Sequence edits in an antibody Fv against a bacterial YbaB/EbfC family DNA-binding protein

The target was a bacterial YbaB/EbfC family DNA-binding protein, and the binder was an antibody Fv.

Target sequence: MELRKEAKNIQAKLKKIHIEASDDNNNVKITMDAEQKVLKVEILQEVAKEQMESALVDAMNKAIKKSQEIAAENMKGILGDLSAGM

Starting Fv, each chain numbered from 1 along the sequence shown: VH: QVQLQESGPGLVKPSETLSLTCTVSGGSISSSDYNWGWIRQPPGKGLEWIGSILYFGETKYNPSLKSRVTISVDTSKNQFSLKMNSMTAADTAVYYCAREPLIRVEDYLIDDDPLFDYWGQGTLVTVSS VL: QSALTQPPSVSGAPGQRVAISCTGSSANIGAGNYVHWYQQLPRTAPKLLIYGNKPSSSGVPDRFSGSQSGTSASLVITGLQPEDEADYFCQSVDSSLDAGVFGTGTKVTVL

In silico complex, binder last:
Amino acid sequence: MELRKEAKNIQAKLKKIHIEASDDNNNVKITMDAEQKVLKVEILQEVAKEQMESALVDAMNKAIKKSQEIAAENMKGILGDLSAGM
Amino acid sequence: QVQLQESGPGLVKPSETLSLTCTVSGGSISSSDYNWGWIRQPPGKGLEWIGSILYFGETKYNPSLKSRVTISVDTSKNQFSLKMNSMTAADTAVYYCAREPLIRVEDYLIDDDPLFDYWGQGTLVTVSS
Amino acid sequence: QSALTQPPSVSGAPGQRVAISCTGSSANIGAGNYVHWYQQLPRTAPKLLIYGNKPSSSGVPDRFSGSQSGTSASLVITGLQPEDEADYFCQSVDSSLDAGVFGTGTKVTVL
């Protein structure tokens, strides 16, 4: 099987995994796929502008970090554990 | 318990646009746990997926219908809708709305195995002059 | 519209075993995707019966079971009952559509 086809299969799997992350104070929730496409932003509480900006940075960085961990794990092997948890 | 109910006209003239609404009760349409779909069944025939609206607002459509289908959501009314242009007699069918669950694993959602766990009762749409 | 192929009808006497085949391709069942089964009683909406190869709820009788191998799947009804007379549809994800596709449907008749 060509390496190019294997890479496309991994990309397809990563698009099906959606990561949720919130800032420490639960002001905002970010949902993104494991290819780091942001899918949804939810404002959970109304706070001052600077506080919201800081919350967004926090939630985005958490989501990005988790997406990187999932992508690395799928490049090494099979996404069997997440699917089997069904 | 979640319930889905289709509403809209039962008779549509050829070349006109079908507009159906699905009202969801017993659950939130904006929940990240579910996508929402439309399926139709011509009388005496099989099931055909029309399209789905994903919990984050994107839509997927059956390629054979894509050019004339629009699915939308109204979160304030807890409803999602189907609009289908240029109706013909071949579009006569029972139209169903249905719920499409994702699989939650900790703080992940997996959307790789779409199925429809709850269905509305269906509404017959006849295309006739 | 891509469809999974099912026989149009199967029949059996009460107590007998019937099997409903569902044939796909390398893009769906052959890719290792699970097969789901729906039961549609006369004049009702479809109901999810088999989720993967397992009953969708504890209310599904033990006589229903699903299996799959290669590019095909099967729904088996053992000990056929009169109330099992219905249409049955398989469904699997099709990678080329990035969506679930339904089978052509099978009418089960109880003789």

All structures and effects described here were computed with a structural model; they are plausible predictions that no experiment has checked.

The first candidate carried heavy-chain Ile103→Met/Ile110→Arg. The pair is predicted to be helpful, and it became the running best. Both residues lie in CDR-H3. Position 103 had no lasting contact with the target before or after the edit, and position 110 only grazed target Lys16, first as Ile and then as Arg. The contacts therefore do not explain the gain, particularly as Arg and Lys carry the same charge.

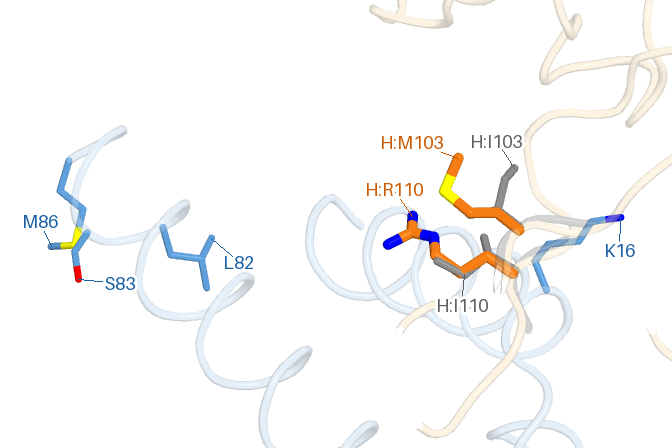
Heavy-chain Ile110→Arg/Ile103→Met, with the old side chains in gray, the new ones in orange and target residues Lys16, Leu82, Ser83 and Met86 in blue. Each close-up shows one of several predicted models, with close polar atoms joined by dashes; some don't hold up in repeat predictions, and the text doesn't count them.

The next candidate combined heavy-chain Met103→Ile with light-chain Gly100→Ser. Together they are predicted to be harmless: binding was modelled as about the same, and the running best was kept. Heavy-chain position 103 again stayed clear of the target, as did light-chain position 100 in CDR-L3. Since restoring Ile103 cost nothing visible, the earlier gain may owe more to Arg110 than to Met103, though the light-chain edit clouds that reading.

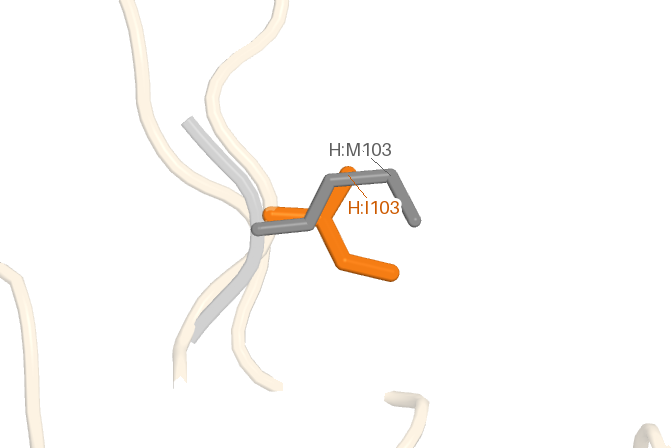
Heavy-chain Met103→Ile, with no target residue close enough to be drawn.

Heavy-chain Met103→Ile/Tyr108→Ile/Pro114→Asn followed, all in CDR-H3. Predicted binding was stronger, and the three edits were carried forward. Only position 108 touched the target. Tyr108 had rested against target Ile17 and Ile19; Ile108 lay against Ile19 and Lys66. Neighbouring Asp107 and Leu109 also gained contacts, with target Glu20 and His18. A compact aliphatic side chain probably suits this greasy patch, but the edits were not tested separately.

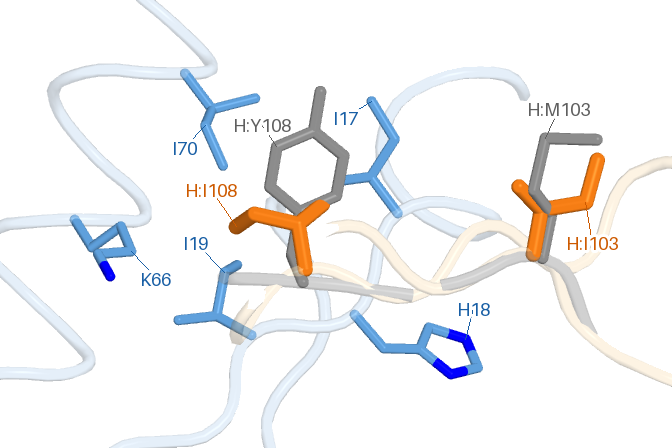
Heavy-chain Tyr108→Ile/Met103→Ile beside target residues Ile17, His18, Ile19, Lys66 and Ile70.

The candidate with heavy-chain Tyr55→Ser/Asp112→Gly is predicted to be strongly harmful, so the running best stood. Tyr55, in CDR-H2, had hydrogen-bonded to target His18 and covered His18, Thr31 and Lys40; Ser55 kept only a marginal touch on Lys40. In CDR-H3, Asp112 had lain against target Lys16, and Gly112 met nothing. The likely reason is lost contact surface, with the share of each edit unknown.

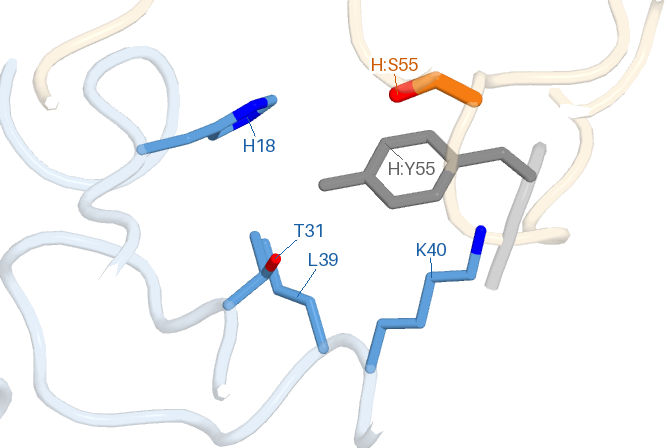
Heavy-chain Tyr55→Ser beside target residues His18, Thr31, Leu39 and Lys40.

Heavy-chain Ser32→Thr/Leu109→Tyr came next. Predicted binding was far weaker, and the edits were dropped. Ser32, in CDR-H1, had made only light contact with target Glu20, Lys40 and Glu42. Leu109, in CDR-H3, had paired backbone to backbone with His18 while its side chain lay on His18 and Glu20. The model could not place the edited antibody reliably, so no new contacts can be read. The larger, more polar Tyr may have fitted poorly in the space Leu109 filled.

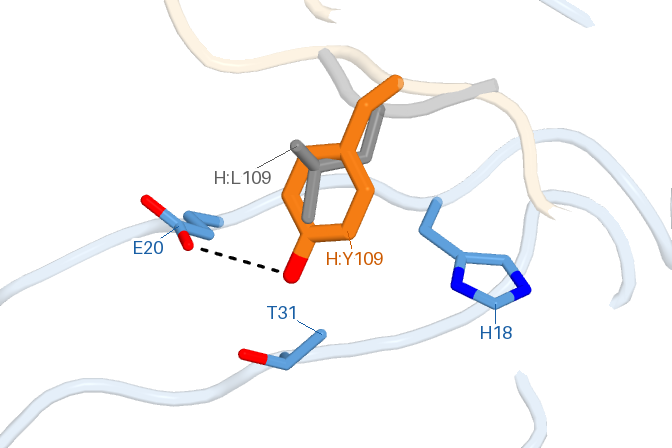
Heavy-chain Leu109→Tyr beside target residues His18, Glu20 and Thr31.

Another candidate joined heavy-chain Phe56→Val/Leu109→Glu/Asp112→Tyr. It too is predicted to be severely harmful, leaving the running best unchanged. Phe56, in CDR-H2, had covered target His18 and Leu39, and Asp112 had sat against Lys16. Again the binding arrangement was too uncertain to give contacts for the new residues. One plausible contributor is Glu109, which would bring a negative charge towards the negative Glu20, but three edits moved at once.

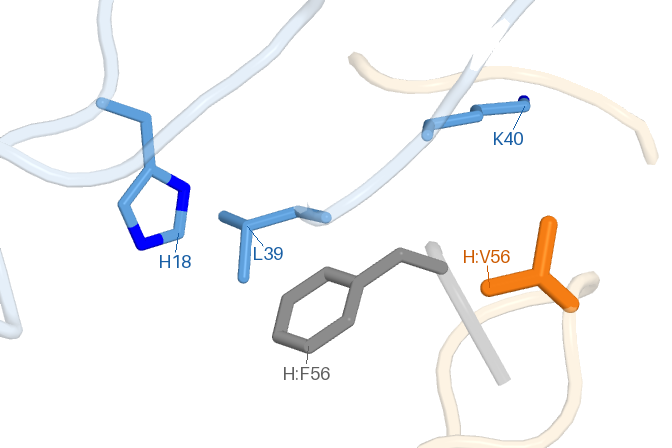
Heavy-chain Phe56→Val, laid onto the earlier design's pose, with target residues His18, Leu39 and Lys40.

With heavy-chain Phe56→Tyr/Asp107→Tyr/Asp111→Asn, predicted binding was again far weaker, and nothing was carried forward. Tyr56 still covered target His18 and Leu39, and Asn111 kept the backbone pairing with Lys16 and the contact with His18. Position 107 changed most: Asp107 had formed a salt bridge with Lys66, whereas Tyr107 lay against Ile19 and Lys66, keeping its backbone pairing with Glu20. Ile108 shifted from Ile19 towards Ile70. Tyr107 may have crowded its neighbour, but the contacts do not settle the cause.

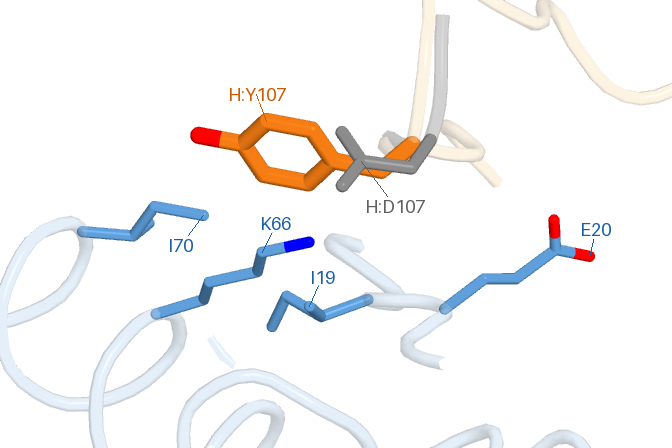
Heavy-chain Asp107→Tyr beside target residues Ile19, Glu20, Lys66 and Ile70.

The candidate bearing heavy-chain Tyr55→Thr/Asp107→Ala/Leu109→Ser is predicted to be greatly harmful, and the running best remained in place. All three positions had touched the target: Tyr55 at His18, Thr31 and Lys40, Asp107 at Glu20 and Lys66, and Leu109 at His18 and Glu20. No dependable arrangement emerged for the edited version. Each replacement is smaller than the original, so a general loss of contact surface is a reasonable inference, without blame for any single edit.

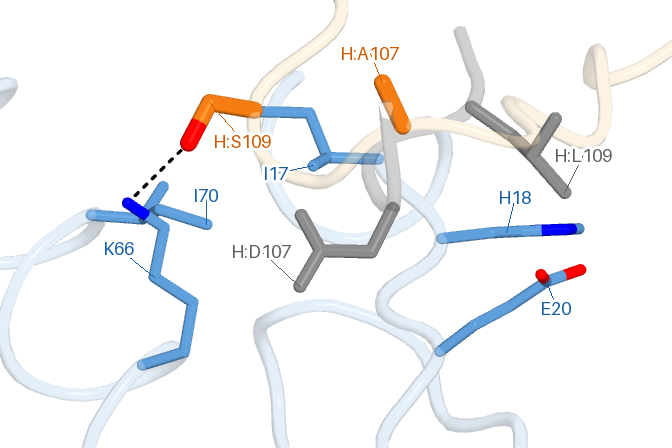
Heavy-chain Asp107→Ala/Leu109→Ser beside target residues Ile17, His18, Glu20, Lys66 and Ile70.

In heavy-chain Leu102→Glu/Asp111→Glu, both edits fell in CDR-H3. Predicted binding was weaker, though not drastically so, and the running best held. Leu102 had only brushed target His18; Glu102 hydrogen-bonded to His18 and lay against it. Asp111 had paired through its backbone with Lys16, while the backbone of Glu111 bonded to Lys13 instead. The whole antibody had settled differently, so the new bond at position 102 may have come at the expense of the original fit.

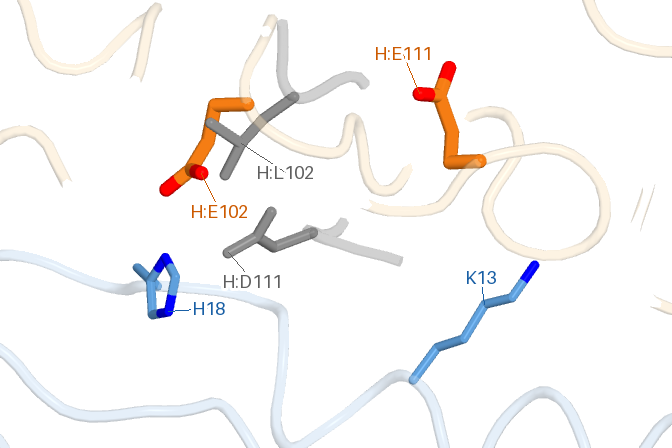
Heavy-chain Asp111→Glu/Leu102→Glu, with the old binder laid onto the new pose and target residues Lys13 and His18 drawn.

Heavy-chain Ile108→Val/Asp111→Ser is likewise predicted to be harmful, to a plain rather than large degree, and was set aside. Val108 made only faint contact with target Ile17, His18, Lys66 and Ile70, where Ile108 had rested firmly on Ile19 and Lys66. Ser111 kept the backbone pairing with Lys16, but Asp112 lost its contact with that lysine. Val is shorter than Ile, which probably explains the looser contact at position 108; its share of the weakening is unresolved.

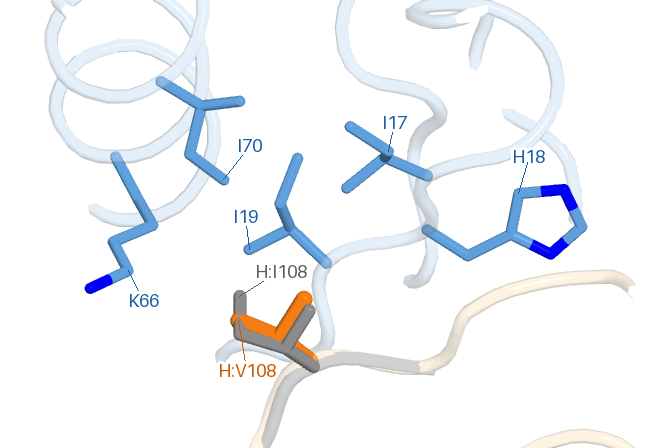
Heavy-chain Ile108→Val beside target residues Ile17, His18, Ile19, Lys66 and Ile70.

The candidate with heavy-chain Ser30→His/Ile108→Leu/Asp111→Ser showed much weaker predicted binding, and the running best was retained. Leu108 covered target Ile19, Lys66 and Ile70, at least as much as Ile108 had, and Ser111 preserved the backbone pairing with Lys16. In CDR-H1, however, the backbone of Ser30 had hydrogen-bonded to Lys40, and His30 merely skimmed it. That lost bond may have contributed, as may the loss of Leu109's contact with His18.

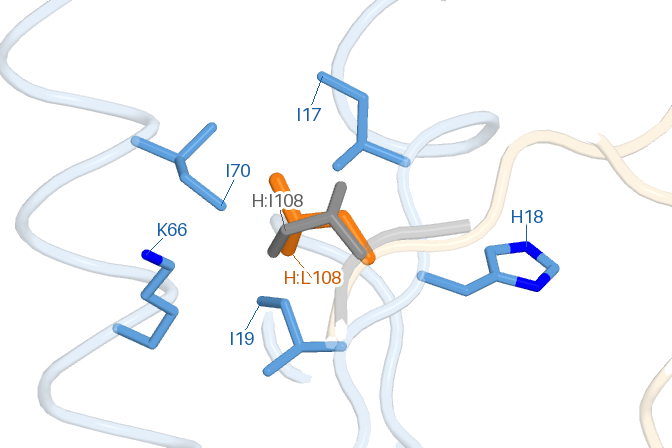
Heavy-chain Ile108→Leu beside target residues Ile17, His18, Ile19, Lys66 and Ile70.

Next came heavy-chain Asp107→Asn/Asp113→Asn with light-chain Tyr34→Glu. The combination is predicted to be helpful and became the running best. Asn107 kept the backbone pairing with target Glu20 and the contact with that residue, but gave up the salt bridge and packing with Lys66. Heavy-chain position 113 and light-chain position 34, in CDR-L1, touched nothing before or after. Removing a negative charge beside Glu20 may have eased repulsion, although the other two edits could also have mattered.

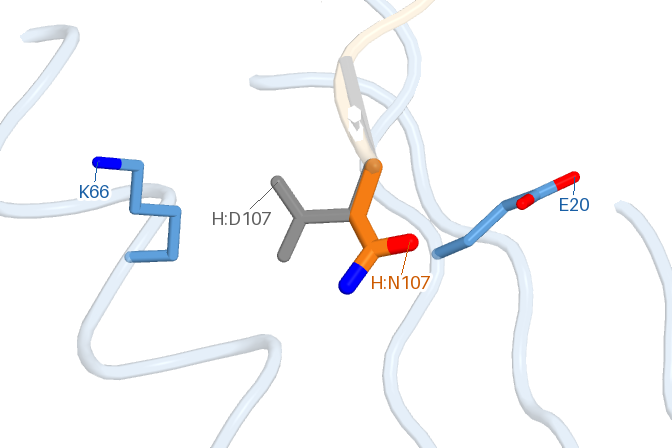
Heavy-chain Asp107→Asn beside target residues Glu20 and Lys66.

Heavy-chain Tyr55→His/Leu102→Ile was then tried on this updated design. Predicted binding was far weaker, and neither edit was kept. Tyr55 had bonded to target His18 and covered His18, Thr31 and Lys40; His55 retained only a backbone hydrogen bond to Lys40. Ile102 lost the light touch on His18. Asp111 and Asp112 also let go of Lys16. The smaller His ring probably could not replace Tyr's contacts, though Leu102 changed too.

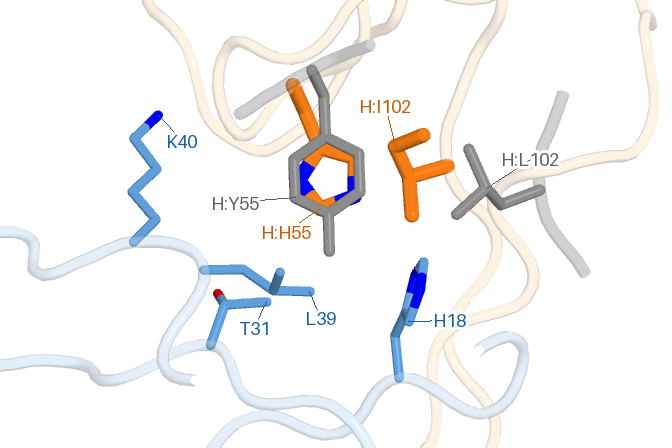
Heavy-chain Tyr55→His/Leu102→Ile beside target residues His18, Thr31, Leu39 and Lys40.

The candidate with heavy-chain Glu58→Asp/Arg104→Lys/Leu109→Arg is predicted to be very harmful, and the running best was unaffected. Asp58, in CDR-H2, preserved the salt bridge with target Lys37. In CDR-H3, Arg104 had formed a salt bridge with Glu20, but Lys104 made no steady contact. Arg109 formed its own salt bridge with Glu20 and kept the backbone pairing with His18. Trading Leu109's greasy contact for charge apparently did not compensate, but the edits cannot be separated.

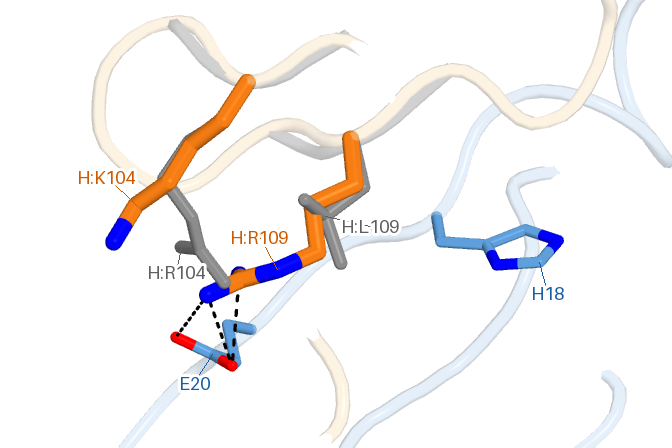
Heavy-chain Leu109→Arg/Arg104→Lys beside target residues His18 and Glu20.

Heavy-chain Glu58→Arg/Leu109→Gly also gave far weaker predicted binding and was not adopted. Glu58 had formed a salt bridge with target Lys37, and Leu109 had covered His18 and Glu20. The model found no trustworthy placement for the edited antibody. Arg58 would set positive charge against positive Lys37, and Gly109 has no side chain to cover the strand; either could account for the loss.

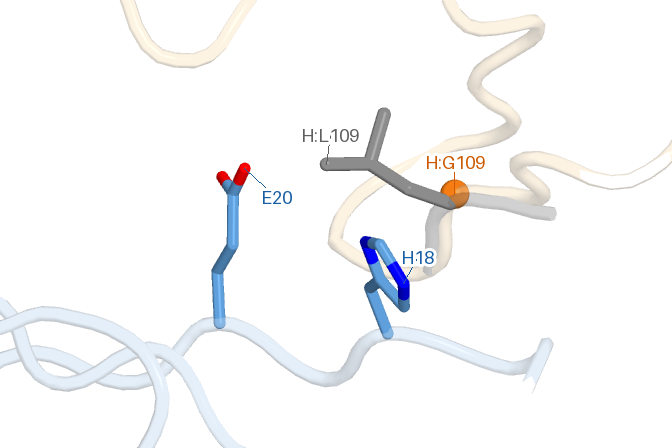
Heavy-chain Leu109→Gly beside target residues His18 and Glu20.

The overall best was therefore the design carrying heavy-chain Asp107→Asn/Tyr108→Ile/Ile110→Arg/Asp113→Asn/Pro114→Asn and light-chain Tyr34→Glu, with much stronger predicted binding than the start.

Final Fv: VH: QVQLQESGPGLVKPSETLSLTCTVSGGSISSSDYNWGWIRQPPGKGLEWIGSILYFGETKYNPSLKSRVTISVDTSKNQFSLKMNSMTAADTAVYYCAREPLIRVENILRDDNNLFDYWGQGTLVTVSS VL: QSALTQPPSVSGAPGQRVAISCTGSSANIGAGNEVHWYQQLPRTAPKLLIYGNKPSSSGVPDRFSGSQSGTSASLVITGLQPEDEADYFCQSVDSSLDAGVFGTGTKVTVL

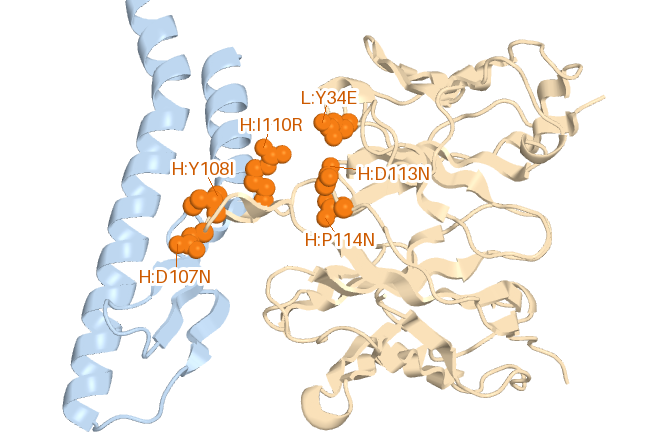
The whole final complex, with the target in pale blue, the binder in pale orange and the side chains that differ from the start as orange spheres.

Overall, the predictions favor a binder whose heavy chain carries most of the interface, with CDR-H3 running along target residues Lys16 to Glu20. Leu109 looked least replaceable: Tyr, Glu, Ser, Arg and Gly all accompanied large losses, though always beside other edits. Position 108 favored Ile over Tyr, Val or Leu, with the same caveat. Position 107 accepted Asn, so its salt bridge with Lys66 seems dispensable, while Tyr and Ala appeared only in failing combinations. In CDR-H2, Tyr55 is best kept, since Ser, Thr and His all coincided with large losses, and Phe56 is best left alone, on thinner evidence. Acidic side chains suit the target's lysines, as with heavy-chain Glu58 at Lys37, Asp112 at Lys16 and light-chain Asp98 at Lys16, the last never varied. Arg104 suits Glu20. The predictions advise against shrinking the residues that cover His18, placing positive charge near Lys37, and disturbing Asp111, whose backbone pairs with Lys16 and whose every replacement came with weaker predicted binding.